Client: One cysteine catches the eye on this target, the DUF3791 domain-containing protein from Bacteroidales, because it lies among leucine, isoleucine and methionine side chains. I want to know what an antibody needs in order to bind there. These are the sequences I have.
Target: MSKETLNIIEYTIALVNEFAKRYGLSEEDSFQYIDKYNGMELINQCYEIMHTLSFSDSVEGMASYCRRNGGAL
Starting antibody, heavy and light variable domains: VH: EVQLVESGGGLVQPGGSLRLSCAASGYTYSYAVMNWVRQAPGKGLEWVGDIDFLWDLPNYNQNFKDRFTISRDKSKNTAYLQMNSLRAEDTAVYYCARHSYSPFPPGLQYYWGQGTLVTVSS VL: DIQMTQSPSSLSASVGDRVTITCRASESISYEGTNRVNWFQQKPGKAPKLLIYSNSRLQSGVPSRFSGSGSGTDFTLTISSLQPEDFATYYCHQDLGDLSAFGQGTKVEIK

Predicted starting complex, target first:
């Protein structure tokens, strides 16, 4: 496993957890919500921008993206 | 108050290029989608494409993907439409429009600019 | 690609008439009971104005004679009692996901 891939995985876990805290979800429900509304694809495409933001900004940006894709949060 | 101002329209010859700008002012735009929508004289609205302002993710109507490019400059709060290989049928008013769904309060925020005219003619 | 097909293309009506405009999506656009269909009004020389969002939700400042309904692929804008300021062109629009589409428009004219 490349160092880049490991960094993205670690970032994803942290983002899912911060999203869960922000929206009052379990970590499992946070992951399922983000995945359902194409948020895992966003991480894959935009990691370089995303990991340069604060987690607060990344969480709000993820929430906005998910809302565009039909999410209620 | 959100305001959108398009600029860069004008007269251009077939085969030419033109870059439109949409400058936004007002509340935060980091979490919004900026759209380009055109309307040929006497015709309906046609979605050209959009860009997610935060993620720099453009999307295109397939009819334009090979000739038009959408971009943004986050520091200037401005979206751009680069139009290449222009044809007479590209003559239209070009609008920018900003949309976002808000959960608190729930609703759609959808704002339009005034439009800018592009005329492609010999 | 989701395509939106409006009917009729135009109609003539009198003040006070009930007007119904339909819009059909090429695929279902319902998501968890939410229908991302919007309705816009446009008068000549003006930018479009949002009337109805998310199928049935009235935009602030829009008169209650406008209503939206439908589900799945079939959606309807209704004007319960047409007023002089309602003679305009109306567009349905979907904005779910990474693609957007407008219907071709319905022109409402005075009889």
């Amino acid at each position: 496993m490349s160092k880049e891939t490991l960094n993205i995985i670690e970032y994803t876990i942290a983002l899912v957890n911060e999203f869960a805290k922000r929206y009052g979800l379990s970590e499992e429900d946070s992951f399922q919500y983000i995945d359902k509304y194409n948020g895992m694809e966003l991480i894959n495409q935009c990691y370089e921008i995303m990991h340069t933001l604060s987690f607060s900004d990344s969480v709000e940006g993820m929430a906005s993206y998910c809302r565009r894709n039909g999410g209620a949060l | 108050e959100v305001q959108l101002v398009e600029s860069g329209g004008g007269l251009v010859q077939p085969g030419g290029s033109l870059r439109l700008s949409c400058a936004a002012s007002g509340y935060t735009y980091s979490y919004a989608v900026m759209n380009w929508v055109r309307q040929a004289p006497g015709k309906g609205l046609e979605w050209v494409g959009d860009i997610d302002f935060l993620w720099d993710l453009p999307n295109y109507n397939q009819n334009f993907k090979d000739r038009f490019t959408i971009s943004r400059d986050k520091s200037k709060n401005t979206a751009y439409l680069q139009m290449n290989s222009l044809r007479a049928e590209d003559t239209a008013v070009y609008y920018c429009a900003r949309h976002s769904y808000s959960p608190f309060p729930p609703g759609l925020q959808y704002y339009w600019g005034q439009g800018t005219l592009v005329t492609v003619s010999s | 690609d989701i395509q939106m097909t409006q009917s009729p293309s135009s109609l003539s009506a009198s003040v006070g008439d009930r007007v119904t405009i339909t819009c059909r999506a090429s695929e279902s656009i319902s998501y968890e009971g939410t229908n991302r269909v919007n309705w816009f009004q446009q008068k000549p020389g003006k930018a479009p104005k949002l009337l109805i969002y998310s199928n049935s939700r009235l935009q602030s400042g829009v008169p209650s004679r406008f209503s939206g309904s439908g589900s799945g692929t079939d959606f309807t804008l209704t004007i319960s009692s047409l007023q002089p300021e309602d003679f305009a062109t109306y567009y349905c629009h979907q904005d779910l996901g990474d693609l957007s589409a407008f219907g071709q428009g319905t022109k409402v004219e005075i009889k």

Consultant: That cysteine is Cys46, with Leu42, Ile49, Met50 and Leu53 around it. Charged residues flank the patch: Asp57 and Glu60 on one side of the sequence, Lys36, Arg67 and Arg68 elsewhere. I number each chain sequentially as shown, and I call binder residues heavy or light; the rest belong to the target. Every structure and binding effect we discuss is computed, and none has been measured in a laboratory.

Client: The first step is light Y31S, in CDR-L1. Light Tyr31 rests against Lys36 and Tyr37. What does serine do there?

Consultant: The mutation is predicted to be harmful, so the parent sequence stays as it is. Light Ser31 makes no lasting contact with the target, and the nearby light Arg36 loses its hydrogen bond to the backbone of Arg67. Serine is probably too small to replace the surface that the aromatic ring covers.

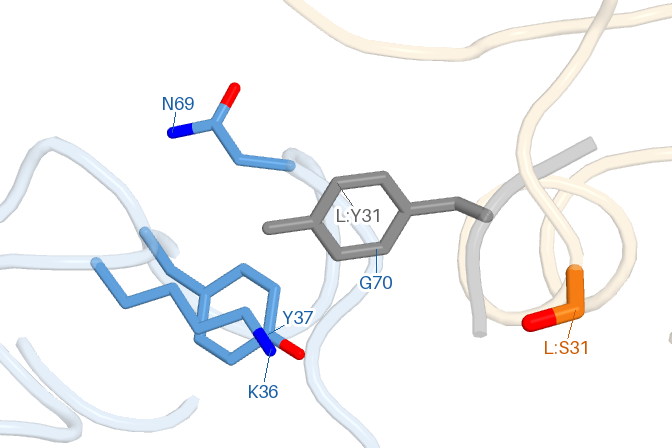
Light Y31S, with the old side chain in gray, the new one in orange and target residues Lys36, Tyr37, Asn69 and Gly70 in blue. Throughout, dashed lines are the polar contacts of just the one model drawn; some don't hold up in repeat predictions, and the text doesn't count them.

Client: The next step combines three mutations: heavy L57M in CDR-H2, with light L96D and light D98N in CDR-L3. Heavy Leu57 sits against Cys46, light Leu96 grazes Arg68, Asn69 and Gly70, and light Asp98 just reaches Arg68.

Consultant: Together they are strongly disfavored by the calculation, and the parent sequence is kept. The model offers no reliable placement for this variant, so its new contacts can't be read. Nor can the blame be divided among the three mutations.

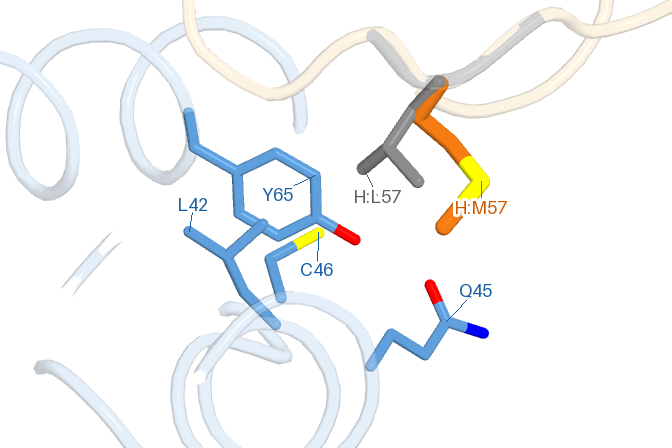
Heavy L57M laid onto the earlier design's pose, with target residues Leu42, Gln45, Cys46 and Tyr65.

Client: Now light R36S, in CDR-L1. The side chain of light Arg36 hydrogen-bonds to the backbone of Arg67.

Consultant: This one underperforms the parent sequence in silico and is not carried forward. Light Ser36 has no lasting contact of its own. On the heavy chain, Tyr31 loses a backbone hydrogen bond to Ser64, Trp55 loses its contact with Tyr65, and Pro103 comes away from Arg67. Serine is much shorter than arginine, which likely explains the missing bond to Arg67.

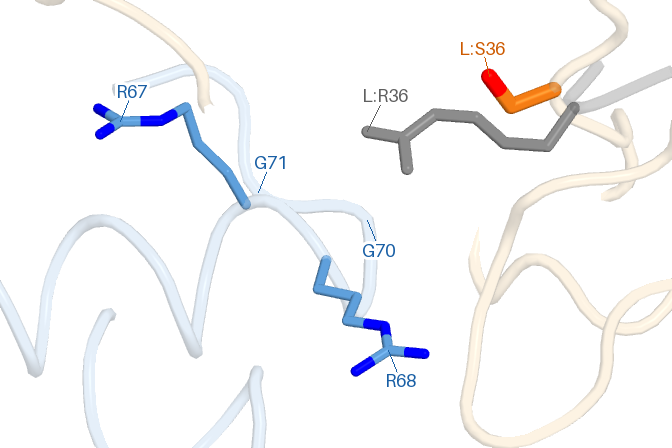
Light R36S, with target residues Arg67, Arg68, Gly70 and Gly71.

Client: What about heavy W55L, in CDR-H2? Heavy Trp55 covers Leu42, Cys46, Ile49, Met50, Leu53, Gly61 and Tyr65, and its side chain hydrogen-bonds to the backbone of Gly61.

Consultant: It is predicted to be severely damaging, and the parent sequence is unchanged. No trustworthy pose comes out, so there are no new contacts to compare. Leucine is greasy too, but it is smaller and has no aromatic ring, so it probably fills this patch poorly.

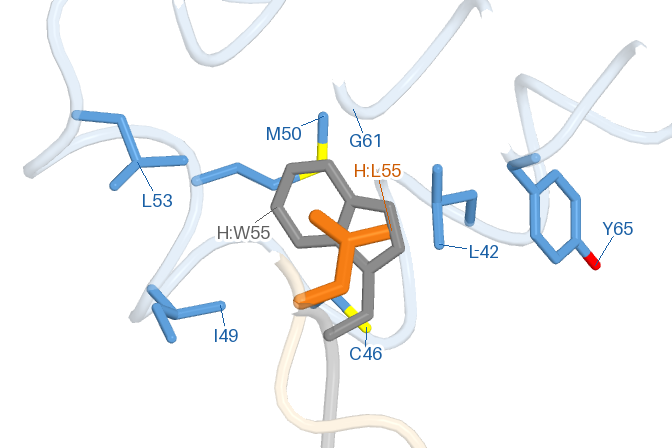
Heavy W55L, with target residues Leu42, Cys46, Ile49, Met50, Leu53, Gly61 and Tyr65.

Client: Then light D98N by itself. Light Asp98 only grazes Arg68.

Consultant: Here the mutation is far superior by the score, and light Asn98 enters the parent sequence. The new side chain makes slight contact with Tyr65 and Asn69 instead of Arg68. The swap removes a negative charge, but such sparse contacts don't explain so large a predicted gain.

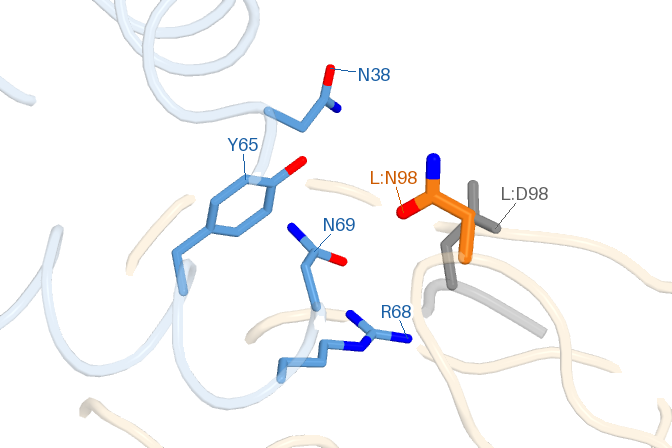
Light D98N, with target residues Asn38, Tyr65, Arg68 and Asn69.

Client: From that parent, one step joins heavy W55F, heavy D56G and light R36Y. Heavy Trp55 still covers the patch from Leu42 to Leu53 and bonds to the backbone of Gly61. Heavy Asp56 lies near Ile49, and light Arg36 now hydrogen-bonds to the backbone of both Arg67 and Arg68.

Consultant: The trio is far inferior by the score, so none of it is kept. The placement is again too uncertain to interpret, and this step alone can't say which mutation does the harm.

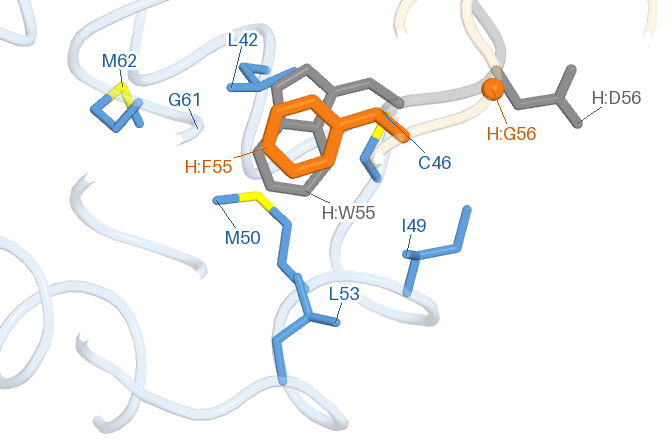
Heavy W55F and heavy D56G, with target residues Leu42, Cys46, Ile49, Met50, Leu53, Gly61 and Met62.

Client: And light R36F alone, which replaces those same bonds to the backbone of Arg67 and Arg68?

Consultant: It is predicted to be highly damaging, and light Arg36 remains. Light Phe36 lies against Gly70, as light Tyr31 now does, and light Glu32 gains a hydrogen bond to Tyr37. Meanwhile the heavy chain gives up three contacts: Tyr31 with Ser64, the backbone bond from Tyr101 to Arg67, and Pro103 with Arg67. Those losses may well outweigh the gains.

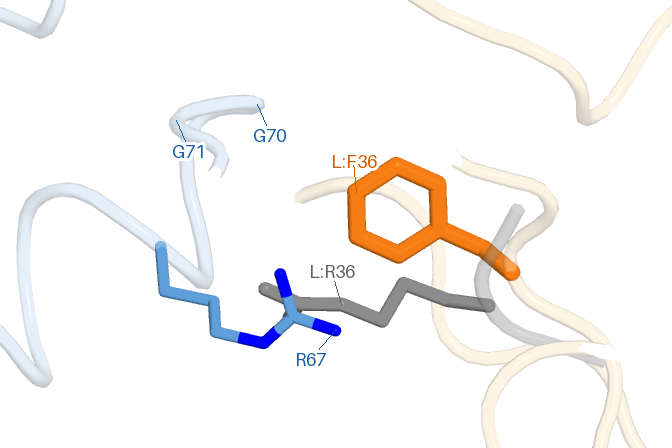
Light R36F, with the old binder laid onto the new pose and target residues Arg67, Gly70 and Gly71.

Client: Consider light E32D. In the current parent, light Glu32 has no lasting contact with the target.

Consultant: By the calculation the mutation is tolerated: it scores about the same, and the parent sequence keeps glutamate. Light Asp32 forms a salt bridge with Lys36, lies against it, and hydrogen-bonds to Tyr37. Opposite charges suit each other here, yet the added contacts bring no predicted benefit, and the model doesn't show why.

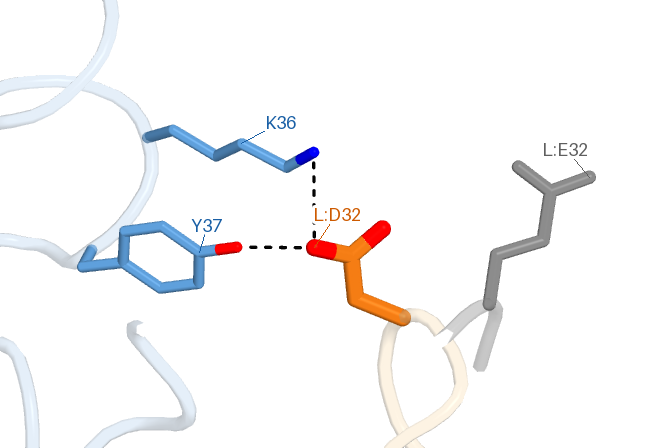
Light E32D, with target residues Lys36 and Tyr37.

Client: Another triple: heavy W55I, light R36Y and light G97A. Heavy Trp55 and light Arg36 have the contacts we described, and the backbone of light Gly97 hydrogen-bonds with Arg68.

Consultant: The combination is predicted to be very harmful and is dropped. Its pose is unreliable, so neither the isoleucine, the tyrosine nor the alanine can be singled out.

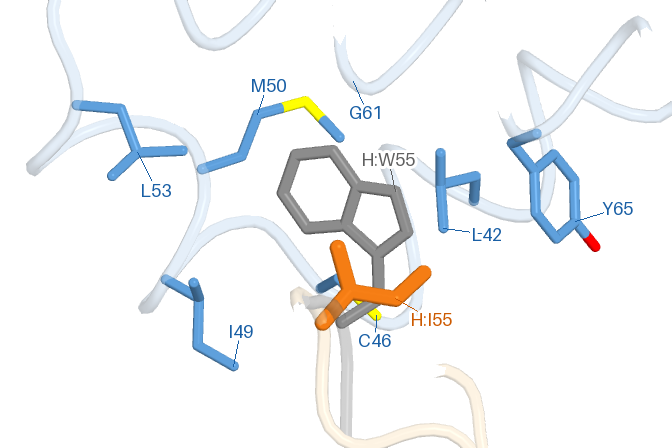
Heavy W55I laid onto the earlier design's pose, with target residues Leu42, Cys46, Ile49, Met50, Leu53, Gly61 and Tyr65.

Client: Heavy N59W comes next, at the end of CDR-H2. Heavy Asn59 makes only slight contact with Arg68.

Consultant: It underperforms badly in silico, and the parent sequence holds. Heavy Trp59 shifts to a slight contact with Tyr65, while light Leu96 loses its hold on Asn69. Tryptophan is far bulkier than asparagine, so crowding is a plausible cause.

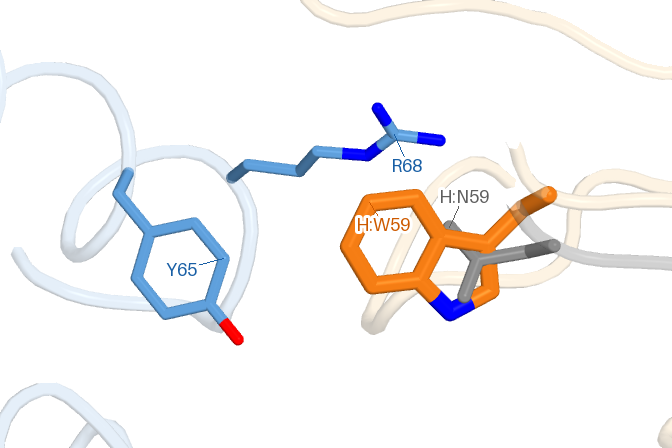
Heavy N59W, with target residues Tyr65 and Arg68.

Client: Now heavy W55F as a single mutation. Heavy Trp55 touches Leu42, Cys46, Ile49, Met50, Leu53 and Gly61, and bonds to the backbone of Gly61.

Consultant: This version outperforms the parent sequence in silico, so heavy Phe55 is carried forward. It keeps all those neighbors except Ile49 and gives up the hydrogen bond. Heavy Tyr31 moves from Ser64 towards Asp57. A smaller aromatic ring evidently still suits the greasy patch in the model, though a shorter contact list doesn't explain the gain. The result also shows that W55F was not enough by itself to sink the earlier trio.

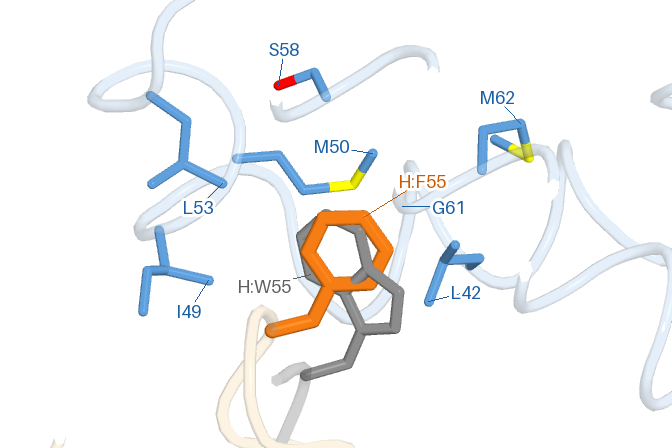
Heavy W55F, with target residues Leu42, Ile49, Met50, Leu53, Ser58, Gly61 and Met62.

Client: The following step groups heavy Y31F, light T34D and light R36Y. Heavy Tyr31 hydrogen-bonds to Asp57, rests against Asp57, Glu60 and Gly61, and makes a backbone bond to Ser64. Light Thr34 grazes Gly70, and light Arg36 holds the backbone of Arg67 and Arg68.

Consultant: As a group they are predicted to be strongly harmful, and the parent sequence stands. Heavy Phe31 keeps Glu60, Gly61 and the Ser64 bond but loses Asp57, as expected without tyrosine's hydroxyl. Light Asp34 touches nothing lasting. Light Tyr36 lies on Gly70 and bonds to the backbone of Gly70 and Gly71, and light Asn98 gains bonds to Arg68 and Asn69. Against that, heavy Phe55 leaves Leu53, and heavy Tyr101 and Pro103 lose Arg67. The shares of the three mutations remain unknown.

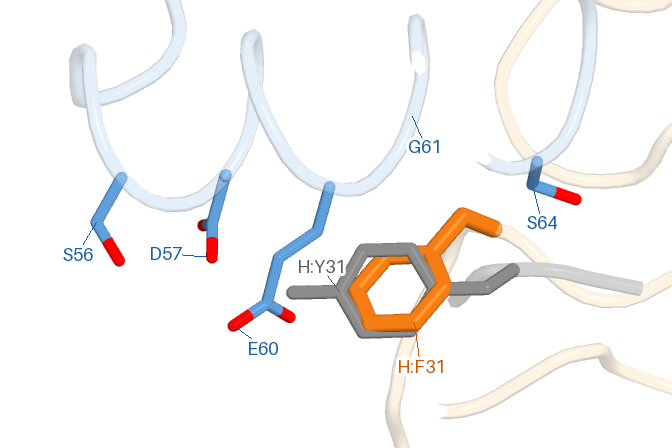
Heavy Y31F, with target residues Ser56, Asp57, Glu60, Gly61 and Ser64.

Client: Does light R36Y fare differently alone, in place of the arginine that bonds to the backbone of Arg67 and Arg68?

Consultant: No, it is heavily disfavored by the calculation, and light Arg36 stays. Light Tyr36 does find partners: it bonds to the backbone of Arg67 and Gly71 and rests on Arg67 and Gly70, while light Ser54 bonds to Arg67. But heavy Tyr31 loses its bond to Ser64, heavy Phe55 its contact with Cys46, and heavy Tyr101 its bond to Arg67. As with phenylalanine, local gains seem to cost contacts on the heavy chain.

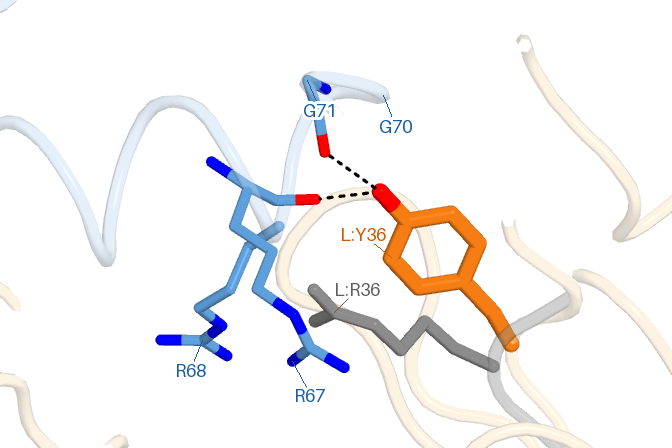
Light R36Y, with the old binder laid onto the new pose and target residues Arg67, Arg68, Gly70 and Gly71.

Client: The next three mutations arrive together: heavy S30K in CDR-H1, light R36F, and light R57K in CDR-L2. Heavy Ser30 and light Arg57 have no lasting target contact, and light Arg36 has its two backbone partners.

Consultant: The set is predicted to be advantageous, and all three mutations join the parent sequence. Heavy Lys30 forms a salt bridge with Asp57, light Phe36 lies against Asn69, and light Lys57 still touches nothing. Heavy Tyr101 reaches Arg68, light Glu32 meets Lys36, and light Asn98 bonds to Tyr65, while light Gly97 loses a backbone bond to Arg68. The new charge pair may help, but no variant isolates it. Light R36F failed alone, though in a parent that still had heavy Trp55.

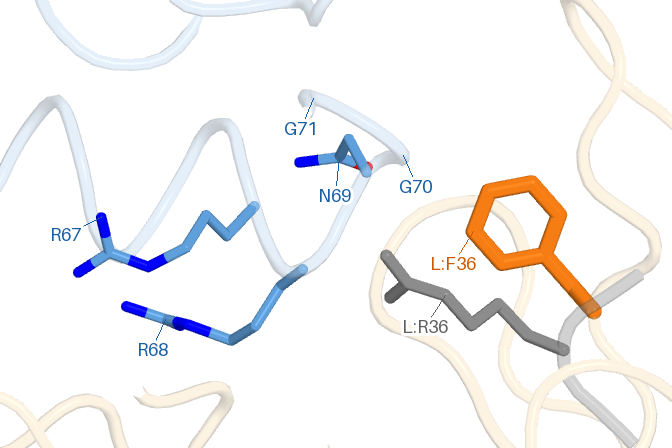
Light R36F, with target residues Arg67, Arg68, Asn69, Gly70 and Gly71.

Client: Take heavy Y31G. Heavy Tyr31 hydrogen-bonds to Asp57, rests on Glu60 and Gly61, and makes its backbone bond to Ser64.

Consultant: It is inferior by the score and is not adopted. Heavy Gly31 keeps only the backbone bond. Heavy Lys30 adds one to Glu60, but heavy Leu54 leaves Leu53 and light Asn98 loses its bond to Asn69. Glycine has no side chain with which to replace tyrosine's contacts, the likeliest reason for the drop.

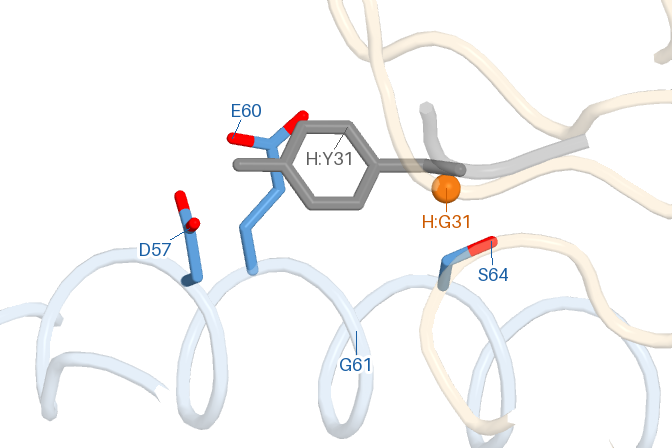
Heavy Y31G, with target residues Asp57, Glu60, Gly61 and Ser64.

Client: Heavy Q109F lies in CDR-H3, where heavy Gln109 has no lasting contact with the target. What happens?

Consultant: The mutation is predicted to be profoundly damaging, so glutamine stays. Heavy Phe109 doesn't touch the target either. Light Tyr31 swaps its bond to the backbone of Lys36 for contact with Gly70, light Phe36 leaves Asn69, and light Gly97 gains a backbone bond with Arg68. The harm is presumably indirect, perhaps from placing a bulky greasy ring where a polar side chain was.

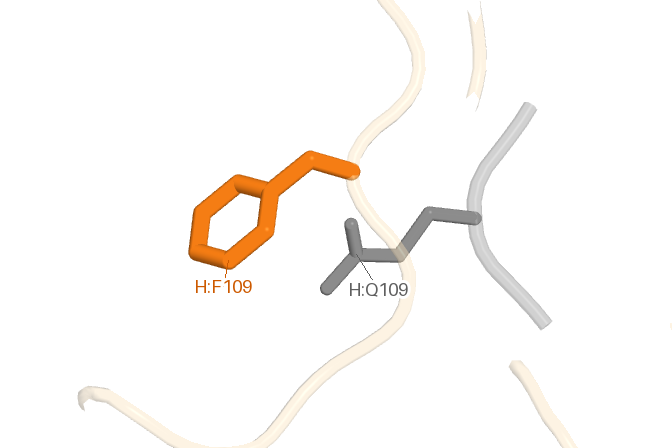
Heavy Q109F, with no target residue close enough to be drawn.

Client: And light Y31G? In this parent, light Tyr31 hydrogen-bonds to the backbone of Lys36.

Consultant: It is predicted to be harmless, with a score about equal to the parent sequence, which keeps its tyrosine. Light Gly31 only grazes Gly70. Light Gly97 gains a backbone bond with Arg68, while heavy Tyr101 and heavy Pro103 lose their packing against the arginines. Why this balances out isn't clear from the contacts.

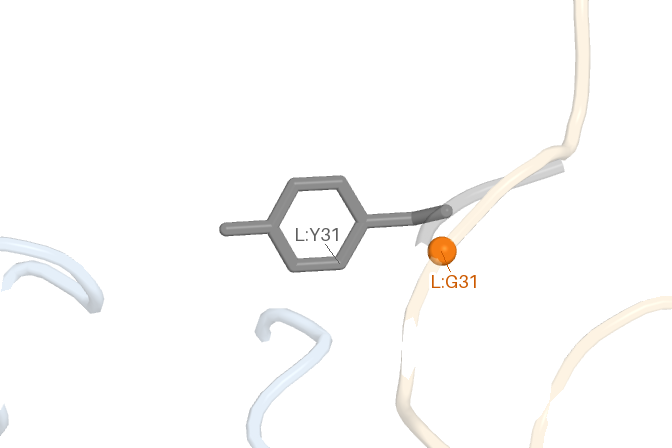
Light Y31G, with the old binder laid onto the new pose and no target residue close enough to be drawn.

Client: Which sequence stands at the end?

Consultant: The best is the one that gained heavy S30K, light R36F and light R57K on top of light D98N and heavy W55F. It is predicted to be far superior to the starting antibody.
Final antibody: VH: EVQLVESGGGLVQPGGSLRLSCAASGYTYKYAVMNWVRQAPGKGLEWVGDIDFLFDLPNYNQNFKDRFTISRDKSKNTAYLQMNSLRAEDTAVYYCARHSYSPFPPGLQYYWGQGTLVTVSS VL: DIQMTQSPSSLSASVGDRVTITCRASESISYEGTNFVNWFQQKPGKAPKLLIYSNSKLQSGVPSRFSGSGSGTDFTLTISSLQPEDFATYYCHQDLGNLSAFGQGTKVEIK

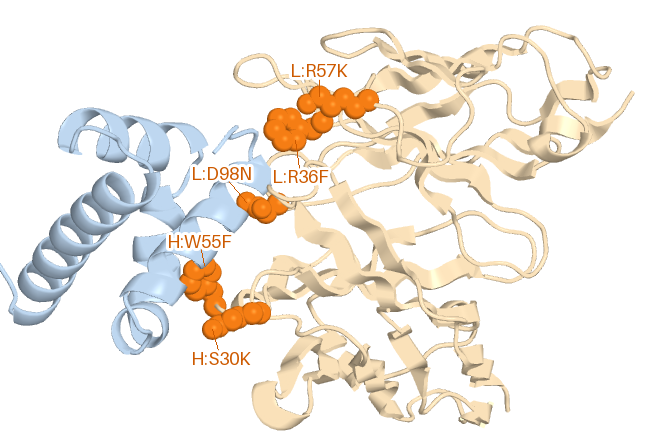
The whole final complex, with the target in pale blue, the binder in pale orange and the side chains that differ from the start as orange spheres.

Client: So what does this target want from a binder?

Consultant: At heavy 55, over the greasy patch around Cys46, the predictions favor an aromatic side chain: phenylalanine beats tryptophan, and leucine fails. Isoleucine was tried only in a failed group. At heavy 31 they favor tyrosine, which can both pack and bond to Asp57; glycine is worse, and phenylalanine is untested alone. A lysine at heavy 30 suits Asp57 by charge, but its own value is unproven.

On the light chain, asparagine is strongly favored over aspartate at 98. Position 36 depends on context: serine, phenylalanine and tyrosine each lose to arginine when tried alone, and phenylalanine succeeds only alongside heavy Lys30 and light Lys57, after heavy Phe55 is in place. An acid at light 32 suits Lys36, with glutamate and aspartate about equal. Light Tyr31 matters in the starting antibody, yet glycine is tolerated there later.

The predictions advise against tryptophan at heavy 59 and phenylalanine at heavy 109, even though neither original residue does much at the interface. Heavy Asp52, which pairs with Arg68 in the final model, was never varied, so keeping it is sensible but untested.